# Shaping an antibody interface against a KTSC domain protein

The target is a KTSC domain-containing protein from an unclassified Mesorhizobium.

Target sequence: MPSTAIRNTHYDPSTKILSVWFVPSGARYDYEEVEPETYAAFRAAFSKGQFFNEFVRDRYRFQLVEEGRPRATGF

Starting antibody Fv, with VH and VL each numbered sequentially: VH: QVQLVQSGAEVKKPGASVKVSCKASGYTFTNYLIHWVRQAPGQGLEWVGWIDDDPDLRFYAQKFRGRVTMTRDTSISTAYMELSRLRSDDTAVYYCARQDNGLEPVKVDEVPWGRGTLVTVSS VL: QAVLTQPPSVSGAPGQRVTISCTGSSSNNGRLMFVHWYQQLPGTAPKLLIYENSNRPSGVPDRFSGSKSGTSASLAITGLQAEDEADYYCQSSYIKPTLYVFGGGTQLTVL

The two are predicted to dock like this:
Amino acid sequence: MPSTAIRNTHYDPSTKILSVWFVPSGARYDYEEVEPETYAAFRAAFSKGQFFNEFVRDRYRFQLVEEGRPRATGF
Amino acid sequence: QVQLVQSGAEVKKPGASVKVSCKASGYTFTNYLIHWVRQAPGQGLEWVGWIDDDPDLRFYAQKFRGRVTMTRDTSISTAYMELSRLRSDDTAVYYCARQDNGLEPVKVDEVPWGRGTLVTVSS
Amino acid sequence: QAVLTQPPSVSGAPGQRVTISCTGSSSNNGRLMFVHWYQQLPGTAPKLLIYENSNRPSGVPDRFSGSKSGTSASLAITGLQAEDEADYYCQSSYIKPTLYVFGGGTQLTVL
């Protein structure tokens, strides 16, 4: 069973936003209203992709905040 | 070769405090959770709490909130657990254990545990 | 409050199969997140035996296996050996109110 591949994560306890960067695209999603206790379980998971699929993916509102893209300096 | 070296046994009176240390070697101390787990004589394992360094978070089991404080000093790769207002039922071996940040895919070989620190609370 | 229930003891003869159950019974409807299993030999710190329901760390023989179904998990030990005589704990995590919880432990006796 394939797992979700996660490149990086960040959690801000003051906003309760869990940010997740996915492989291969590098897209970043911000998951909202994630309690610190849920983050703690996620942080301690041996497989963060499996934890995400079972306990995060369809459980939280989210926003796409950075689309995956090739490395580029377009501005 | 990750090792967690804990401070030595302590004997305390009721009402006192104890601070147990857990020194890590063989890895960078940051980016790991340190769990604290205790075991009273002849009893099972009981989670006390954990401390993380990024973000700086601490979570304690409900029965210990208000009495336990977990801290760390990354300059010497050491985590601490302080338990105050000790009572006789706090007599236990206190273990520290490391949980790594397993990004995909990560092979898990072992979760390092300290050898434990016996804290005896008696009058 | 989250509770993980294990039988207090199990026994088996050398070469046989034993199973140890771990059942969630909590305000979270007994639903378990990932289940881990630890072996504790007398006088030693616990050792990770199974992580995330069914995975074995390096060095753990394949005669140890784990499974999870809904509200319960099971550790199976086949080809039972004398050195398997130990205490076994399941461990899981809950979002509220308890972040981490151990089962009460199961003493395995090899007859």

All structures and binding outcomes here are predictions drawn from a modelled interface, not measurements.

## Around target F46 and F51

Round 1 tries VH P55N + VH L103Q + VL E52R. VH P55 rests against target Y11, P13 and Y39, and VH L103 against target K48. VL E52, in CDR-L2, contacts target F46 and S47 and hydrogen-bonds to their backbone. The result is a predicted loss, so the starting design remains the template, the best design so far. The variant cannot be placed reliably on the target. Reversing the charge of a hydrogen-bond acceptor could be costly, but any of the three changes may be responsible.

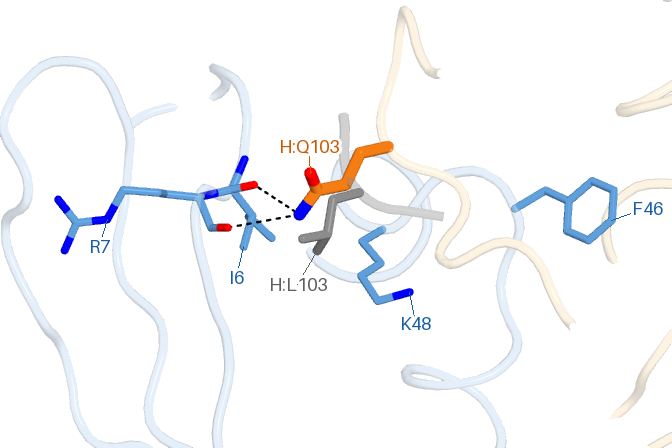
VH L103Q beside target I6, R7, F46 and K48, with the old side chain gray, the new one orange and the target blue. Here and below, any dashes link polar atoms that lie close in one sampled model; a bond that most other predictions lack is treated as absent in the text.

Round 2 makes VH V108P in CDR-H3, where valine touches target F46. Predicted binding is about the same, and the change is not kept. Proline meets the same ring, suggesting that either compact nonpolar side chain serves.

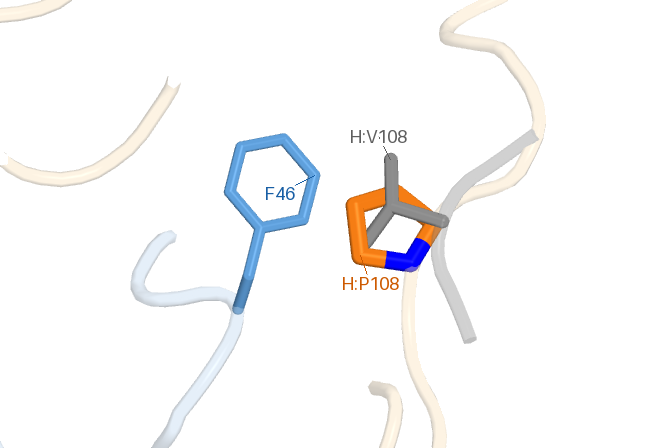
VH V108P next to target F46.

In round 3, VL M33V shortens a CDR-L1 side chain lying against target F51 and F55. The modelled interface holds steady, as does the template. Valine still reaches both rings, while VH V106 picks up target S47 and VL I95 picks up target F51, to no clear benefit.

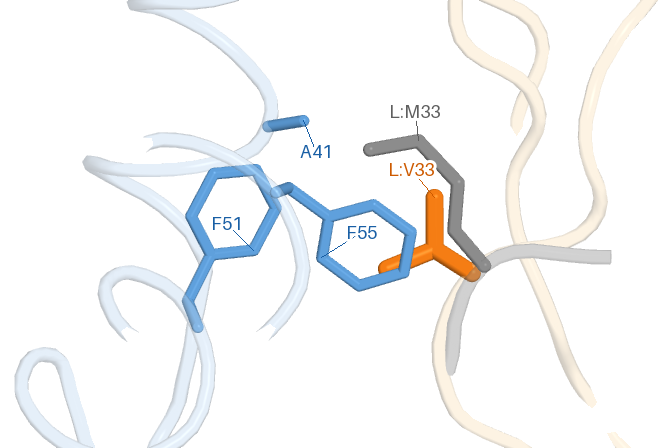
VL M33V with target A41, F51 and F55.

## The charged rim

Round 4 tests VL K96Q, at a CDR-L3 lysine that only grazes target E35. There is no predicted gain or loss, and lysine stays. Glutamine is just as peripheral, so the positive charge probably contributes little.

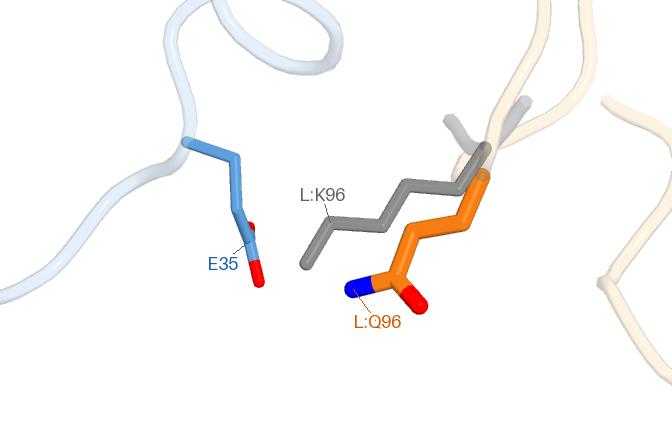
VL K96Q near target E35.

Round 5, VL R31G, removes a CDR-L1 arginine close to the similarly charged target R59. The variant is a comparable predicted binder and is set aside. Glycine has no lasting contact with the target, and any repulsion it relieves seems to be mild.

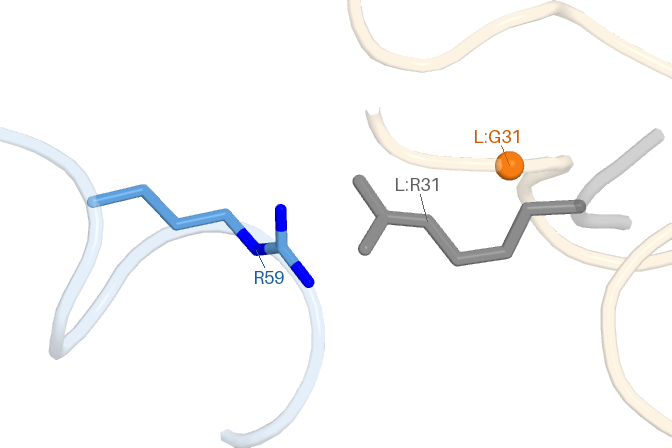
VL R31G near target R59.

## Along the helix carrying target R43

Round 6 combines VH L33I + VH V108P + VL L99H. VH L33, in CDR-H1, leans on target R43, VH V108 touches target F46, and VL L99 has no regular partner. The modelled interface deteriorates, and the template stands. No dependable binding arrangement emerges. Since VH V108P is tolerated alone, suspicion falls on the other changes or on the combination.

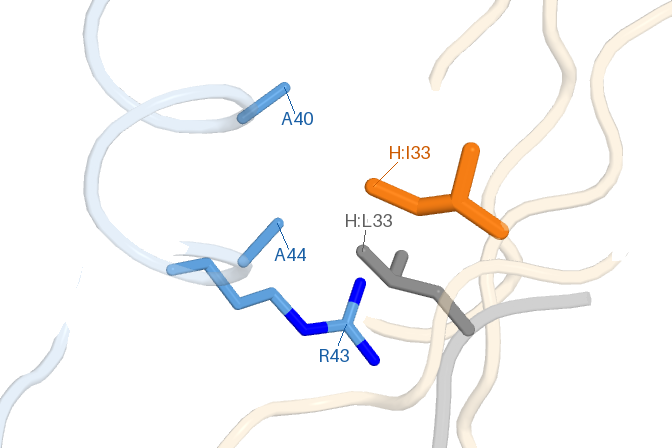
VH L33I with target A40, R43 and A44.

Round 7 is VL Y100W in CDR-L3, where tyrosine hydrogen-bonds to the backbone of target A40 and touches target A44. Predicted binding stays level, and tyrosine is retained. Tryptophan holds no consistent contact, and the contacts do not explain why this costs nothing.

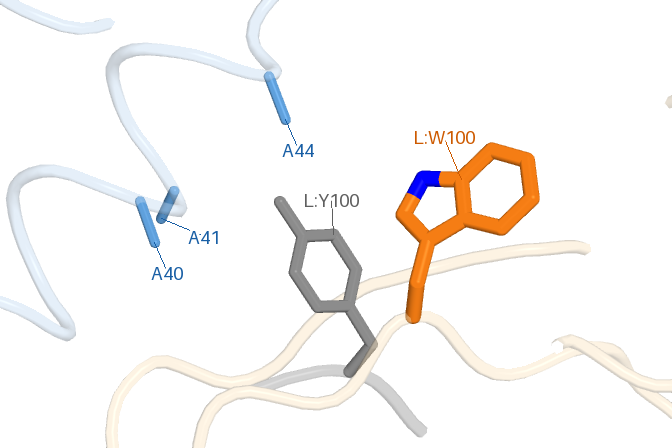
VL Y100W with target A40, A41 and A44.

In round 8, VH N31K replaces a CDR-H1 asparagine that brushes target R43. The prediction hardly moves, leaving the template as it is. Lysine also only skims the arginine, perhaps too lightly for its charge to matter.

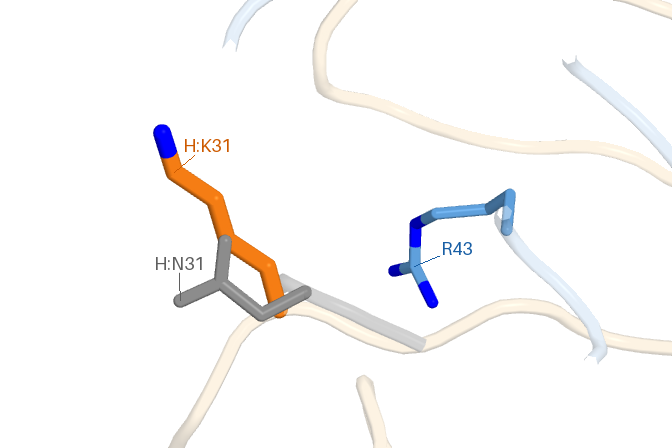
VH N31K near target R43.

Round 9 applies VH P55M to the CDR-H2 proline resting on target Y11, P13 and Y39. The modelled interface is neither better nor worse, and the change is dropped. Methionine finds no stable partner, and VH L57 leaves target P13. Meanwhile VH W50 meets target R43, and VH G102 and E104 form backbone hydrogen bonds with target K48 and I6, respectively. These shifts may offset one another.

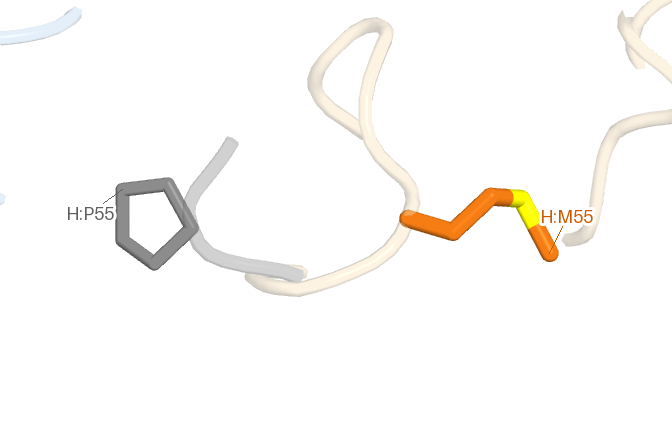
VH P55M, with the old binder laid onto the new pose and no target residue close enough to draw.

## VL facing target Q50 to F55

Round 10 brings VL R31D + VL F34Q + VL H36Y. The arginine lies near target R59, the phenylalanine covers target Q50, F51 and F55, and the histidine touches target F46. Predicted binding is essentially unchanged, so none is carried forward. VL D31 makes no persistent contact, VL Q34 keeps only target F55, and VL Y36 stays on target F46. Opposing effects could be hidden in the mix.

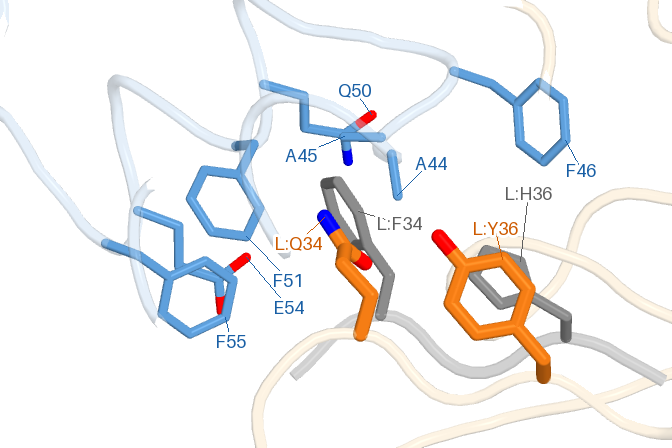
VL F34Q + VL H36Y among target residues including F46, Q50, F51 and F55.

Round 11 changes that phenylalanine alone, with VL F34K removing the ring from target Q50, F51 and F55. This gives a predicted gain and becomes the template. Lysine hydrogen-bonds to target Q50, and VL I95 now reaches target A41 and F51. The polar contact, together with the new CDR-L3 packing, may more than repay the loss of the ring.

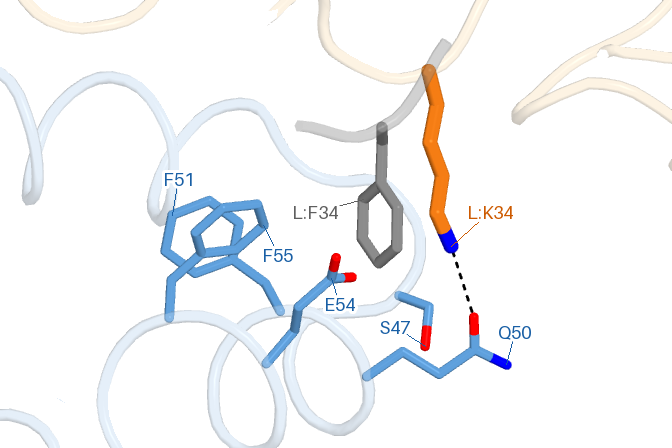
VL F34K with target S47, Q50, F51, E54 and F55.

## VH facing target Y39 to A44

Round 12 introduces VH L33E, where the template's leucine sits against target R43 and A44. The predicted loss is large, and the change is rejected. The model finds no convincing placement. Although glutamate looks like a natural partner for arginine, this spot probably needs nonpolar packing, and shielding a charge from water is expensive.

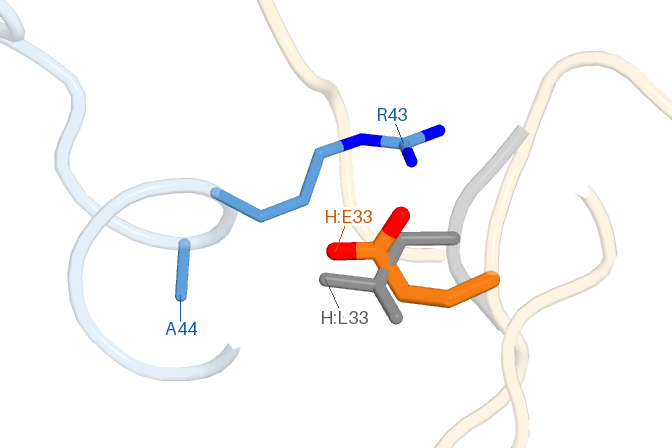
VH L33E with target R43 and A44.

Round 13, VH L33G, takes the same leucine away from target R43 and A44 and leaves no side chain. This is a far poorer predicted binder, so leucine stays. Placement is again uncertain. Glycine adds no charge, which suggests that the leucine's bulk and shape matter in themselves.

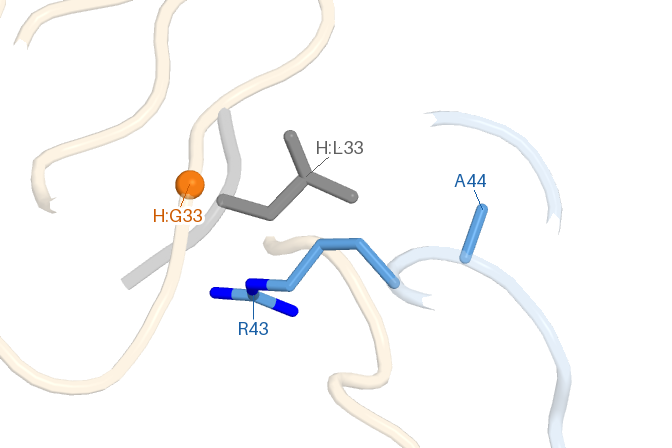
VH L33G laid onto the earlier design's pose, with target R43 and A44.

In round 14, VH P55D replaces the proline against target Y11, P13 and Y39. The modelled interface deteriorates sharply, and the template is kept. There is no trustworthy arrangement to inspect. Methionine is tolerated here on the earlier template, so an acid beside this largely nonpolar patch is a likelier problem than the absence of proline.

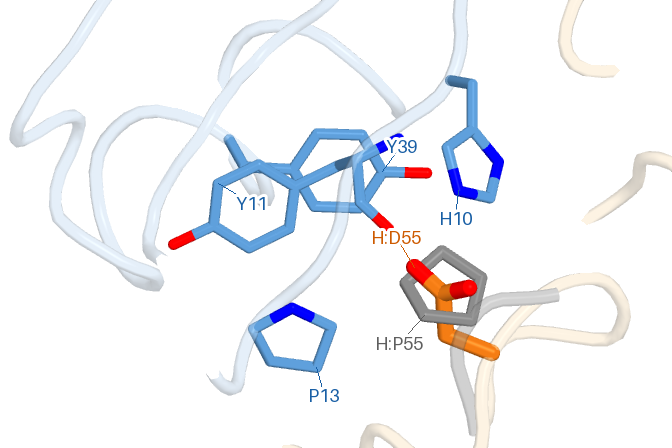
VH P55D laid onto the earlier design's pose, with target H10, Y11, P13 and Y39.

Round 15 joins VH Y32H + VH D100I + VL M33I. Both VH residues lie at the fringe of target R43, while VL M33 contacts target F51 and F55. A large predicted loss follows, and all three are discarded. With the complex unresolved, contacts offer no explanation. The VH residues might support their loops' shapes, but no change is isolated.

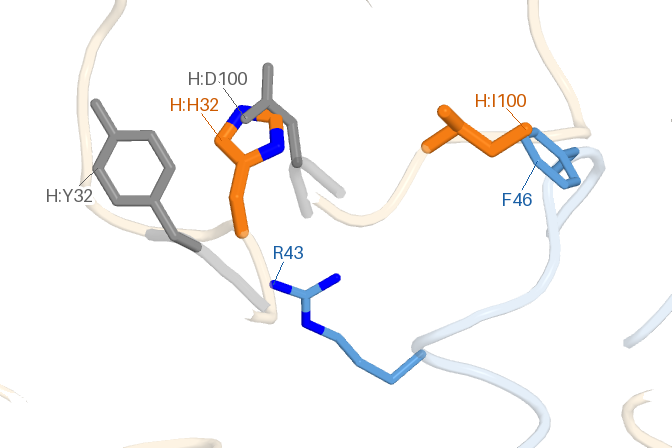
VH D100I + VH Y32H laid onto the earlier design's pose, with target R43 and F46.

## CDR-H3 and target S47 to G49

Round 16 makes VH G102R + VH P105D + VL K34F. Neither CDR-H3 residue has a steady partner, and VL K34 hydrogen-bonds to target Q50. The modelled interface improves greatly, and this variant becomes the template.

VH D105 nestles against target S47, hydrogen-bonding to it and to the backbone of target G49. VH R102 only brushes target K48, and the restored VL F34 covers target Q50, F51, E54 and F55. Elsewhere, VH R65 forms a salt bridge with target E37, VH Q99 meets target F46, and VL T98 hydrogen-bonds to target T38. VH D52 loses a hydrogen bond to target Y39, and VH P55 leaves target Y11 and P13.

Aspartate suits the exposed backbone NH groups at the start of a helix, making VH D105 a plausible contributor, though the gain belongs to the three changes together.

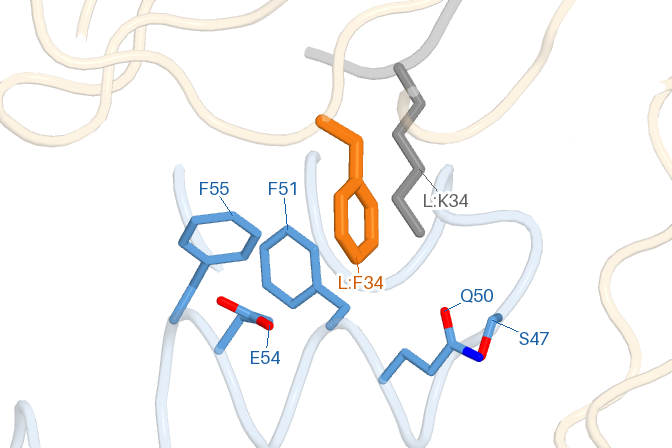
VL K34F with target S47, Q50, F51, E54 and F55.

## CDR-L3 and target E37

Round 17 tries VL P97D, at a proline with no sustained target contact. The variant is a better predicted binder and takes over as the template. Aspartate itself merely grazes target E37. However, VL K96 now lies against target E35, VL L99 meets target E37, and VL Y100 regains its hydrogen bond to the backbone of target A40. VL T98 lets go of target E37 and T38. Replacing proline may free the loop to seat these neighbours better.

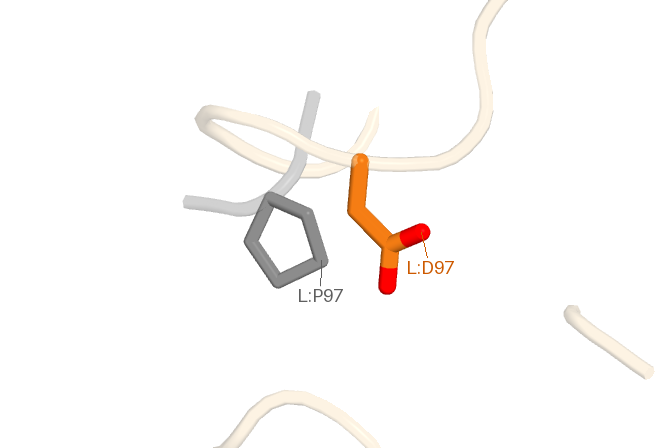
VL P97D, with no target residue close enough to draw.

Round 18 tests VH D52T + VL I95N + VL D97I. VH D52 forms a salt bridge with target R43, VL I95 touches target F55, and VL D97 skims target E37. The outcome is a predicted loss, and the template stands.

The antibody shifts on the target. VH T52 only brushes target A40 and VL N95 disengages, while VL I97 settles against target A41, F51 and F55. VH D54 takes over the salt bridge, and VH P55 meets target Y39 and A40. However, VH W50 leaves target R43, and VH N101 and L103 both lose target K48. The new contacts apparently fail to make up for the old, though no single change can be blamed.

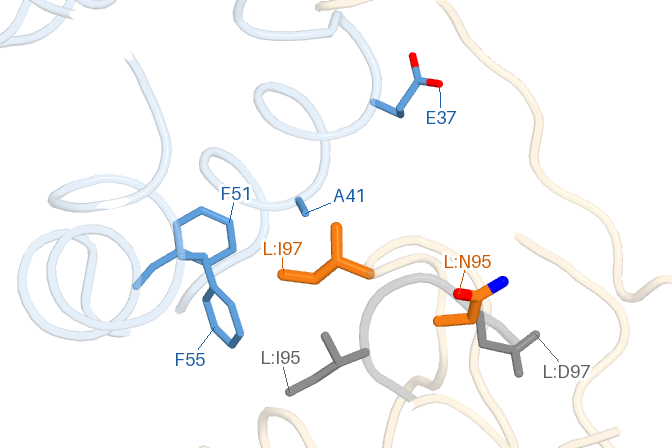
VL D97I + VL I95N with target E37, A41, F51 and F55, the old binder laid onto the new pose.

## The whole interface

The best design is the round 17 template, a far better predicted binder than the start, with a confidently modelled interface. It carries VH G102R + VH P105D + VL P97D, with VL position 34 back to phenylalanine.

Final design: VH: QVQLVQSGAEVKKPGASVKVSCKASGYTFTNYLIHWVRQAPGQGLEWVGWIDDDPDLRFYAQKFRGRVTMTRDTSISTAYMELSRLRSDDTAVYYCARQDNRLEDVKVDEVPWGRGTLVTVSS VL: QAVLTQPPSVSGAPGQRVTISCTGSSSNNGRLMFVHWYQQLPGTAPKLLIYENSNRPSGVPDRFSGSKSGTSASLAITGLQAEDEADYYCQSSYIKDTLYVFGGGTQLTVL

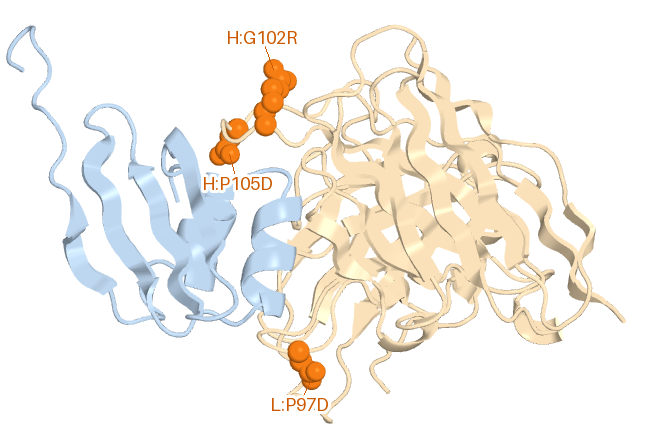
The whole final complex, with the target pale blue, the binder pale orange and the side chains that differ from the start as orange spheres.

## What this target wants

The predictions favor largely nonpolar cover for the target's exposed rings. Target F46 is surrounded by VH V108 and V111 and VL H36, L48 and Y51. Target F51 and F55 meet VL M33 and F34, with VL I95 also on target F55. There is some latitude: as single changes, proline serves at VH 108, valine serves at VL 33, and lysine at VL 34 improves on the starting design.

Around this core, the favored design uses acids for specific polar contacts: VH D52 with target R43, VL E52 with the backbone of target F46 and S47, and VH D105 with target S3, S47 and the backbone of K48 and G49. None is tested alone. Aspartate is also preferred to proline at VL 97, probably for its effect on the loop.

The predictions argue most clearly for keeping leucine at VH 33, rather than an acid or glycine, and for avoiding aspartate at VH 55. Adjusting charge at the rim, at VH 31, VL 31 or VL 96, brings little predicted benefit.